Researcher: The target is a bacterial SGNH hydrolase-type esterase domain-containing protein, possibly just one domain of it: MLSWENEGKRVWKEKYAPRQAINLSIGGDRTEHIIWRLQNGGGFTKIKPEVVVLMIGTNNTGHFMQAPAEVAVGIKRILEIIGDQSPQTKVVLHGIFPRGRTEFDEKRLNNQAINQRIRRFADGKKVHGLNIGKVFLEPDSSLSAEIMPDTIHLSELVYQRWAEAIEPKLQEFGL

The starting binder is a nanobody, numbered sequentially along its chain rather than by an antibody scheme: QVQLQESGGGLVQAGGSLRLSCAASGNPRYLRVMGWYRQAPGKEREFVAAILREGDTFYADSVKGRFTISRDNAKNTVYLQMNSLKPEDTAVYYCASFNPRYWGQGTQVTVSS

The predicted pose of the binder on its target:
């Protein structure tokens, strides 16, 4: 989960604020919260972004261990609403980051199962898949405290690495 | 608590197939993530495959495309279909639950060259 008000604040000011990016995330968001806000908070009916970067679902895992198929349905619904509200918008569908200390943590596996299901939503035209979470794993697939101190949030030092990893996709879209 | 009992091991020639079963009993809360590990003589126990109650599956790279994990939630039983077996698949295979970790007693699989 990204924290643009704390650990990611410097990267936001340097990389994304100059591009007129808008942060619509709220801590603790699950798929149903995003759906509600898109349908009831105006969504993209007036503001038509060129690109949306969407990463959601880790709190569905963290709060309830919600079934991967159900989370994937919620993510698909989010994509449909965006497409209806702003047909010209491209979506970068970002894989949920790994969580938990080891490769066998059940929350790690639940997030991986969600990622396996949602990758099929990428069509290479309006929805573009991106899954770079492996760059944060040690060779033994562990997730160190230096990378993710609380096992769900990136450290401030790693936000720059993520920004560099997503940059090629943004440039592909002319941003 | 959880009890796990494996069956289906044996001797098979390279290229052959075996199907392992793991009958589980105990608190269903602890059986959400189940899977298989294996241990060859002189080596550490290594991950083979896992399956969620919801059906999602995960495999070690060394067995992808050859092994298939499945489960029957009504019977609390997990299966490992092992095809195209190789001598390096020779090991004691352990059924496991993951959170918390419980182990079965193991079943021997021997693949002759």
């Amino acid at each position: 989960m990204l924290s643009w008000e704390n650990e990611g604040k410097r990267v936001w000011k340097e990389k994304y604020a100059p591009r007129q990016a808008i942060n619509l995330s709220i801590g603790g968001d699950r798929t149903e919260h995003i759906i509600w806000r898109l349908q009831n908070g105006g969504g993209f009916t007036k503001i038509k972004p060129e690109v949306v970067v969407l990463m959601i679902g880790t709190n569905n895992t963290g709060h309830f261990m919600q079934a991967p198929a159900e989370v994937a349905v919620g993510i698909k619904r989010i994509l449909e609403i965006i497409g209806d509200q702003s047909p010209q918008t491209k979506v970068v569908l970002h894989g949920i980051f790994p969580r938990g200390r080891t490769e066998f943590d059940e929350k790690r596996l639940n997030n991986q199962a969600i990622n396996q299901r949602i990758r099929r939503f990428a069509d290479g035209k309006k929805v573009h898949g991106l899954n770079i979470g492996k760059v944060f794993l040690e060779p033994d697939s562990s997730l160190s405290a230096e990378i993710m101190p609380d096992t769900i949030h990136l450290s401030e030092l790693v936000y720059q690495r993520w920004a560099e990893a997503i940059e090629p996709k943004l440039q592909e879209f002319g941003l | 608590q959880v009890q796990l009992q494996e069956s289906g091991g044996g001797l098979v020639q390279a290229g052959g197939s075996l199907r392992l079963s793991c009958a589980a009993s105990g608190n269903p809360r602890y059986l959400r993530v189940m899977g298989w590990y294996r241990q060859a003589p002189g080596k550490e126990r290594e991950f083979v495959a896992a399956i969620l109650r919801e059906g999602d599956t995960f495999y070690a790279d060394s067995v992808k495309g050859r092994f298939t994990i499945s489960r029957d939630n009504a019977k609390n039983t997990v299966y490992l279909q092992m095809n195209s077996l190789k001598p390096e698949d020779t090991a004691v295979y352990y059924c496991a639950s993951f959170n918390p970790r419980y182990w079965g007693q193991g079943t021997q699989v021997t693949v002759s060259s």

Where does it sit?

Modeller: Every structure and binding outcome here is computed, not measured. The nanobody covers target helix residues P68, E106, L109, Q112, A113 and R117, and loop residues M65, A67 and F104. Its CDR1 lies by M65 and E106, and its CDR2 reaches from A67 and P68 across to the stretch between L109 and R117. CDR3 meets E106 and, with the nanobody's framework residues Y37 and F47, surrounds the target's F104. Each mutation is made in the nanobody and compared with the baseline, the best design so far.

Researcher: What does R32I do, in CDR1?

Modeller: R32 rests against the target's M65 and hydrogen-bonds to its backbone. The mutant is expected to be a weaker binder. It has no reliable placement on the target, possibly because an isoleucine side chain cannot donate that hydrogen bond.

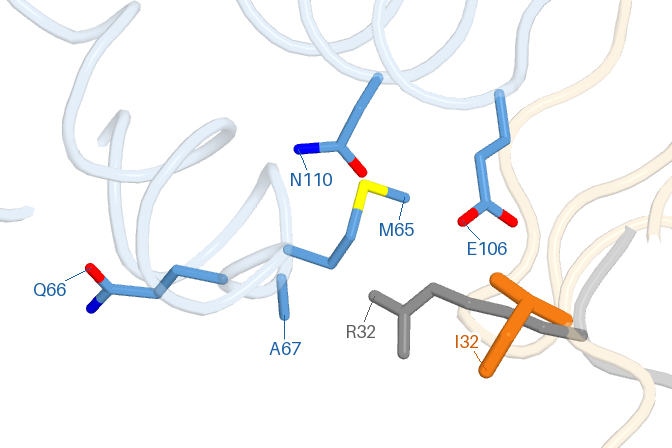
R32I overlaid on the earlier pose near target M65 and N110, with the old side chain gray, the new one orange and target residues blue. Throughout, dashed lines are the polar contacts of just the one model drawn; a bond that most other predictions lack is treated as absent in the text.

Researcher: And D56Y, in CDR2?

Modeller: D56 touches the target's P68 and A113 and forms a salt bridge with R117. With tyrosine, the modelled interface deteriorates. The pose becomes uncertain, and a likely reason is that the neutral ring gives up the charge pairing.

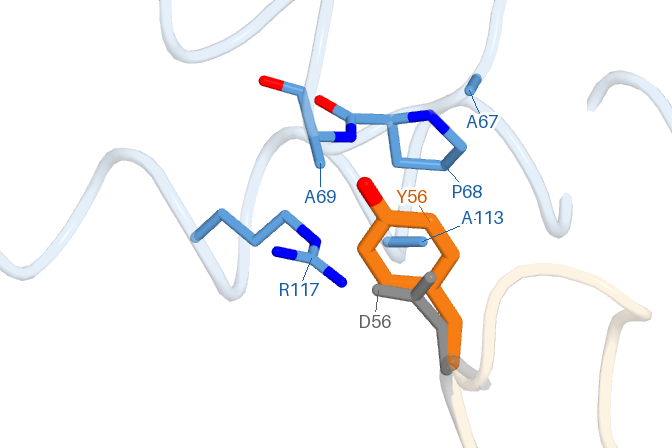
D56Y overlaid on the earlier pose, with target P68, A113 and R117.

Researcher: What about D56G?

Modeller: This removes the same aspartate from beside P68, A113 and R117, and it is computed to be unfavorable. Again no dependable pose emerges. Since both a larger and a smaller residue do worse, the missing carboxylate seems a better explanation than size.

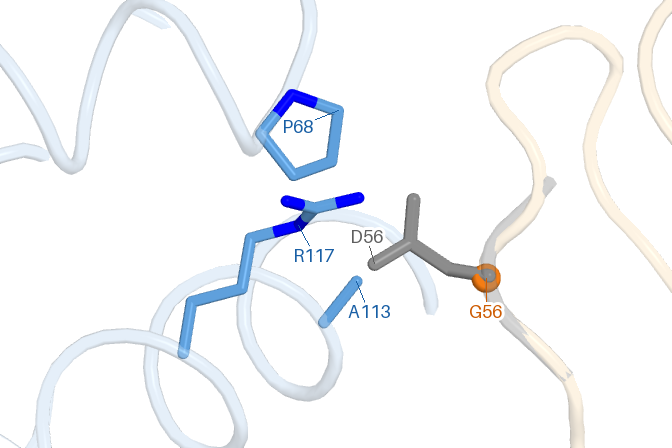
D56G overlaid on the earlier pose, with target P68, A113 and R117.

Researcher: How does F58L fare, further along CDR2?

Modeller: F58 lies against the target's L109, Q112 and A113. The mutant is expected to be a much stronger binder and becomes the baseline. Leucine keeps those neighbors, while the nanobody's T57 backbone gains a hydrogen bond to target Q116. Nanobody R101 also reaches target F104, although F47 leaves it, and nanobody K64 comes near the similarly charged target R119. Perhaps the smaller hydrophobic side chain lets CDR2 settle closer to the helix.

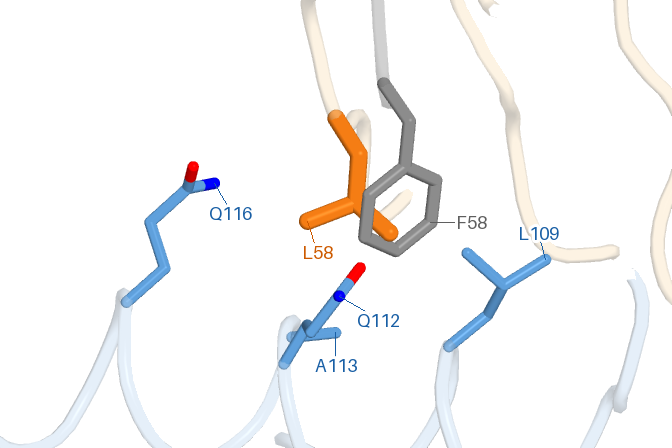
F58L with target L109, Q112, A113 and Q116.

Researcher: What happens with R32E on that baseline?

Modeller: R32 still touches the target's M65 and bonds to its backbone. The modelled interface deteriorates sharply, leaving no trustworthy pose. Glutamate reverses the charge and cannot donate a hydrogen bond to a backbone carbonyl, and either could contribute.

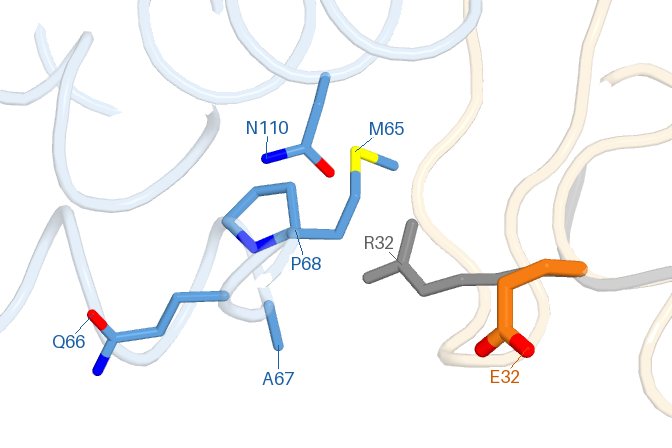
R32E overlaid on the earlier pose, with target M65, Q66 and N110.

Researcher: And its neighbor, with V33I?

Modeller: In the baseline, V33 only grazes the target's E106 and L109. The mutation is computed to be favorable and is carried forward. Isoleucine sits properly against both, so its extra carbon probably fills a small gap. Elsewhere, nanobody Y37 gains a hydrogen bond to the target's E103 backbone, F47 meets L109, and F98 meets E106. The like-charge approach of K64 to R119 also disappears.

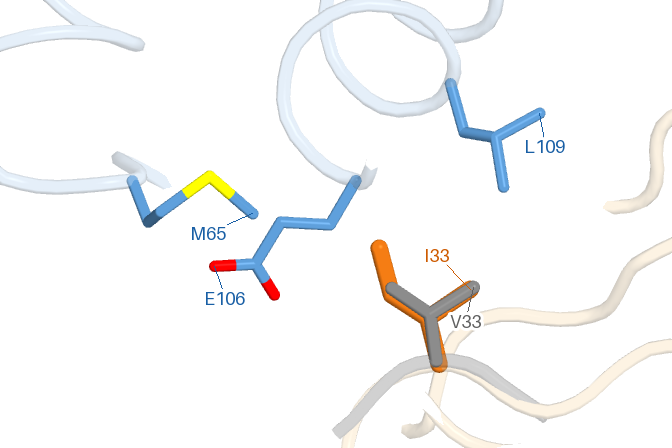
V33I with target M65, E106 and L109.

Researcher: How does R32I behave with I33 beside it?

Modeller: Here R32 hydrogen-bonds to the target's N110 as well as the M65 backbone. The mutant is expected to be a much weaker binder. Its position on the target is unresolved, plausibly because a hydrocarbon side chain can serve neither polar partner.

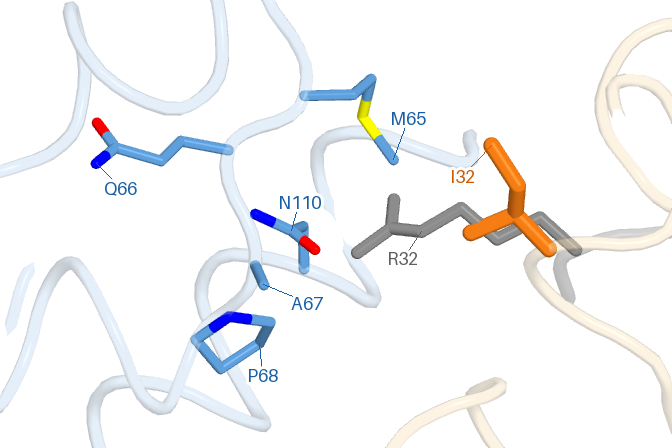
R32I with target M65, Q66 and N110.

Researcher: What about R101I, in CDR3?

Modeller: R101 leans on the target's F104 and hydrogen-bonds to its backbone. The modelled interface holds about level, so the baseline keeps arginine. Isoleucine retains the F104 contact without the hydrogen bond, which suggests that this bond adds little here.

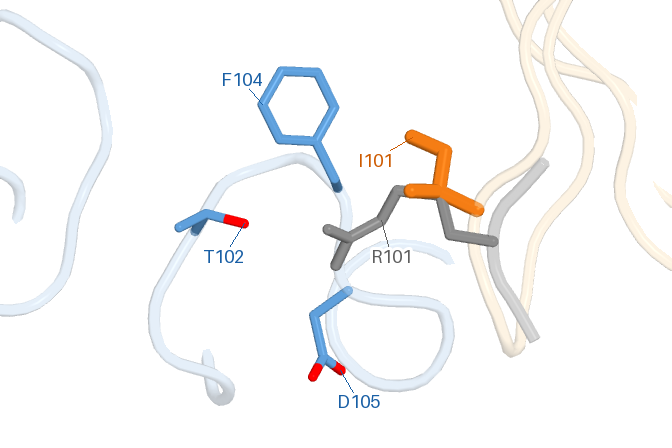
R101I with target T102, F104 and D105.

Researcher: And E54S, in CDR2?

Modeller: E54 rests on the target's A67. Serine is computed to be unfavorable. It still touches A67, and nanobody L52 gains contact with target N110, but R32 loses its hydrogen bonds to M65 and N110, and Y37 loses its bond to E103. The cost seems to arise from a shift across the interface, which the local contact does not explain.

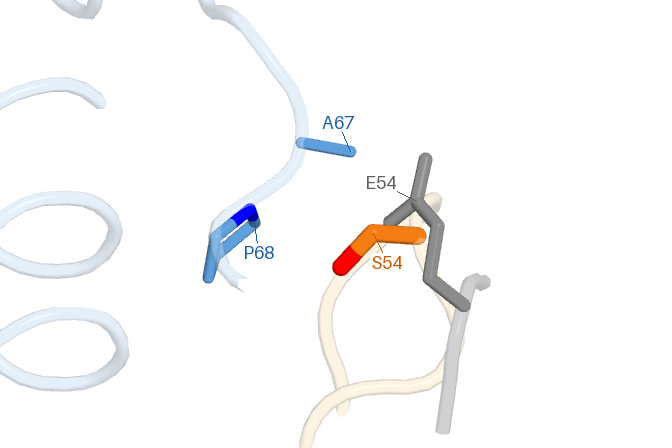
E54S with target A67 and P68.

Researcher: What does P100L do?

Modeller: P100, in CDR3, makes no lasting contact with the target. The modelled interface improves, and this mutant becomes the baseline. Leucine has no consistent target partner either, but framework R45 and F47 now lie against the target's F104. Meanwhile Y37 loses its bond to E103, D56 leaves P68, and F98 leaves E106. Removing proline's backbone constraint may let the loop and framework settle differently around F104, though the contacts do not establish the cause.

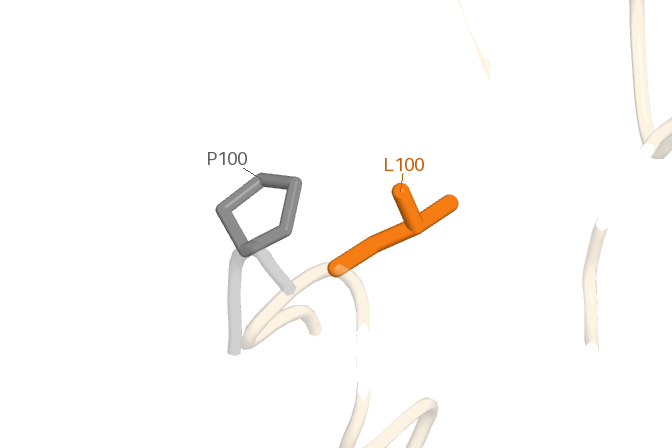
P100L, with no target residue close enough to be drawn.

Researcher: What about R32P on this baseline?

Modeller: R32's contact is now its hydrogen bond to the target's M65 backbone. The mutant is expected to be a weaker binder. Proline finds no regular partner on the target, presumably lacking both the reach and the donor group of arginine.

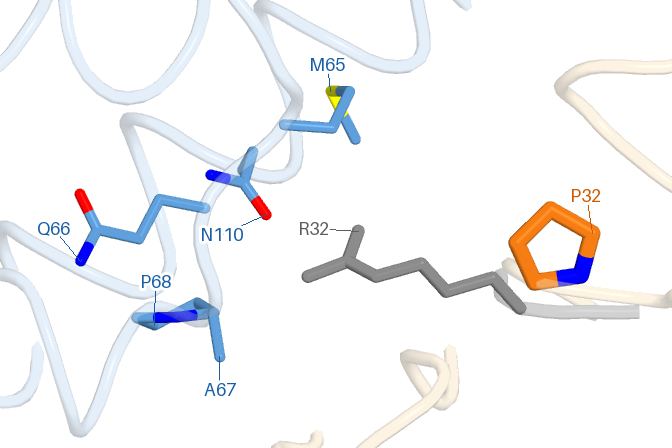
R32P with target M65, Q66 and N110.

Researcher: How does L58K turn out?

Modeller: L58 nestles against the target's L109, Q112, A113 and Q116. Lysine is computed to be strongly unfavorable. It keeps L109 and Q112 but loses the others, and the framework shifts too: R45 leaves F104, while F47 loses L109 and a backbone hydrogen bond to E103. New contacts from nanobody I33 to F104, and from A50 to F104 and L109, do not compensate. A charged tip probably suits this uncharged patch poorly, especially with the target's positive R117 nearby.

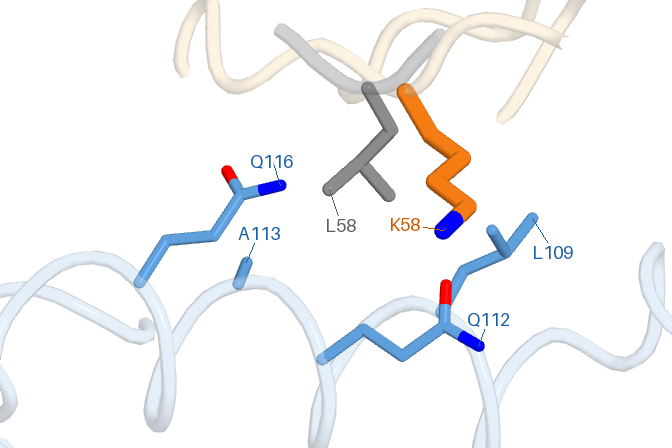
L58K with target L109, Q112, A113 and Q116.

Researcher: And R32Y?

Modeller: It replaces the arginine bonded to the target's M65 backbone, and the modelled interface deteriorates. Tyrosine forms no persistent target contact. Its hydroxyl can donate a hydrogen bond, so the donor's geometry or charge probably matters too.

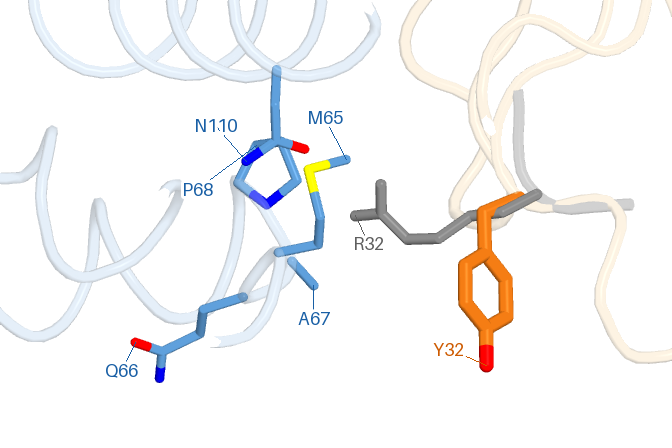
R32Y with target M65, Q66 and N110.

Researcher: What happens with D56S?

Modeller: D56 now touches the target's A113 and keeps its salt bridge with R117. The mutant is expected to be a weaker binder. Serine does hydrogen-bond to R117, while nanobody L52 gains A113 and E54 gains P68 and a bond to the A69 backbone. A neutral hydrogen bond apparently cannot replace the charge pair, which fits the tyrosine and glycine results.

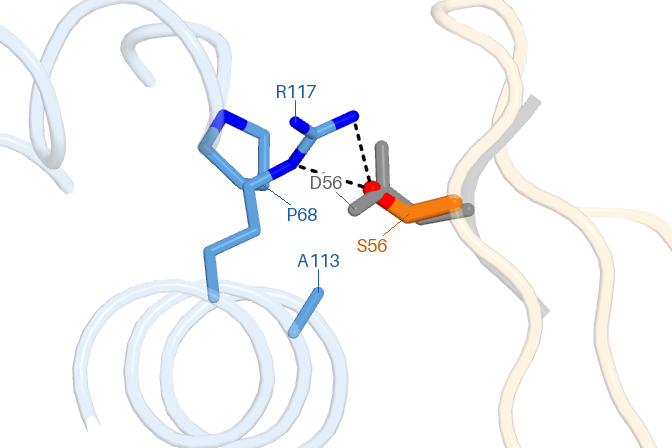
D56S with target P68, A113 and R117.

Researcher: What about R101I with L100 next to it?

Modeller: In this baseline, R101 has no stable contact with the target. The mutation is computed to be unfavorable, where earlier it made little difference. Isoleucine also stays clear, but nanobody R45 and F98 leave the target's F104, and F47 loses its backbone bond to E103. In exchange, L100 meets F104, N99 bonds to the E106 backbone, and D56 regains P68. The effect looks indirect, perhaps through CDR3's shape, and shows how an outcome can depend on the neighboring sequence.

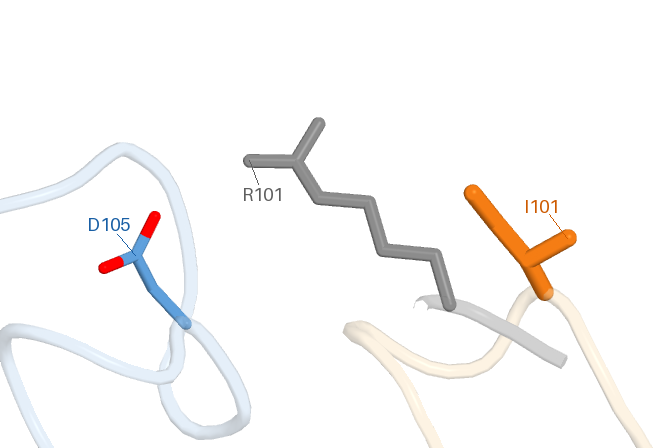
R101I with target D105.

Researcher: And L52E, in CDR2?

Modeller: L52 sits against the target's P68. With glutamate, the modelled interface deteriorates severely. No credible pose is found, possibly because a charge is costly to bury against proline's nonpolar ring.

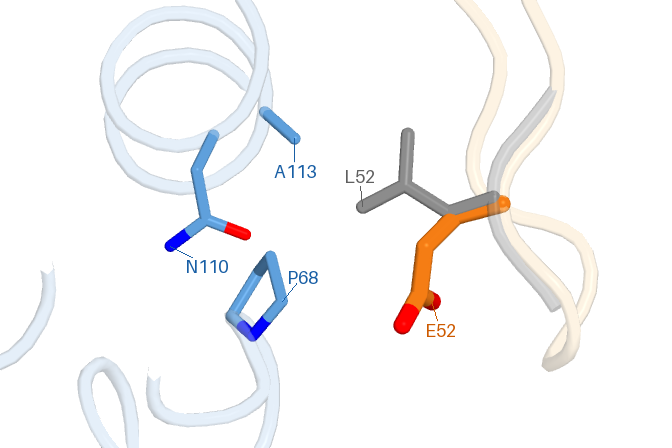
L52E overlaid on the earlier pose, with target P68, N110 and A113.

Researcher: How does R32W fare?

Modeller: Again the arginine being replaced hydrogen-bonds to the target's M65 backbone. The mutant is expected to be a far weaker binder, with no well-defined placement. Like tyrosine, tryptophan carries a donor on a rigid ring, which probably cannot mimic arginine's long, flexible, charged side chain.

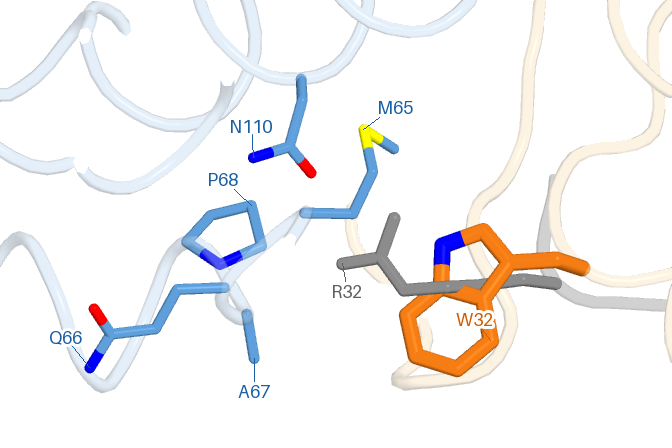
R32W with target M65, Q66 and N110.

Researcher: What does L52N do?

Modeller: It replaces the leucine resting on the target's P68 and is computed to be highly unfavorable. The pose is uncertain here too. Asparagine is neutral and roughly leucine's size, so together with glutamate it points to a need for nonpolar surface.

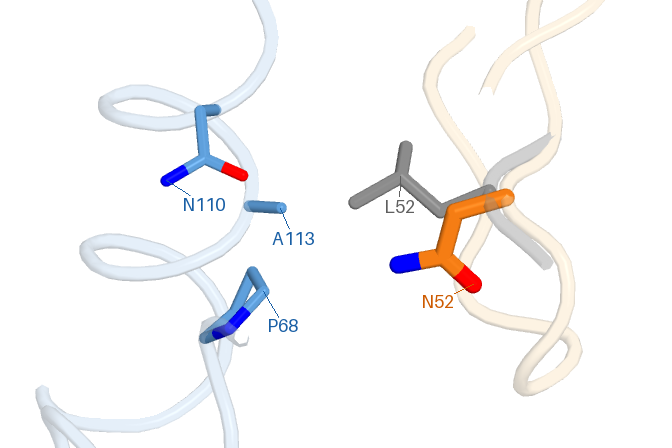
L52N overlaid on the earlier pose, with target P68, N110 and A113.

Researcher: Which design is best overall?

Modeller: The one combining F58L, V33I and P100L. It is expected to be a much stronger binder than the starting nanobody, though its predicted interface is only moderately confident. Its sequence is: QVQLQESGGGLVQAGGSLRLSCAASGNPRYLRIMGWYRQAPGKEREFVAAILREGDTLYADSVKGRFTISRDNAKNTVYLQMNSLKPEDTAVYYCASFNLRYWGQGTQVTVSS

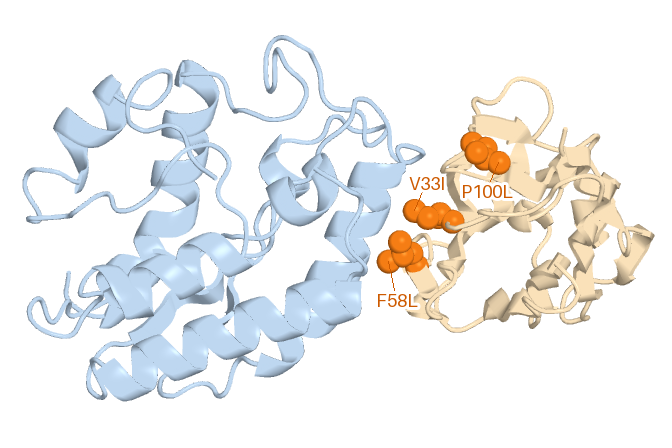
The final complex, with the target pale blue, the nanobody pale orange and the side chains that differ from the start as orange spheres.

Researcher: So what does this target want from a binder?

Modeller: The predictions favor hydrophobic side chains of fitting size, flanked by specific polar contacts. Leucine at nanobody position 58 suits the target's L109, Q112, A113 and Q116, with the T57 backbone bonding to Q116. Isoleucine at 33 fits against E106 and L109, and leucine at 52 covers P68. Arginine at 32, bonded to the M65 backbone, and aspartate at 56, paired with R117, outperform every replacement tried. Glutamate at 54, leucine at 100 and, alongside it, arginine at 101 are also preferred, seemingly for indirect reasons.

The nanobody's Y37, R45, F47 and F98 enclose the target's F104, and nanobody D61 pairs with target K134, while nanobody E44 sits near the similarly charged target D140. No mutation tests those positions. The predictions argue against polar residues at 52, lysine at 58, losing the negative charge at 56, and trading arginine 32 for a hydrophobic, aromatic or acidic side chain.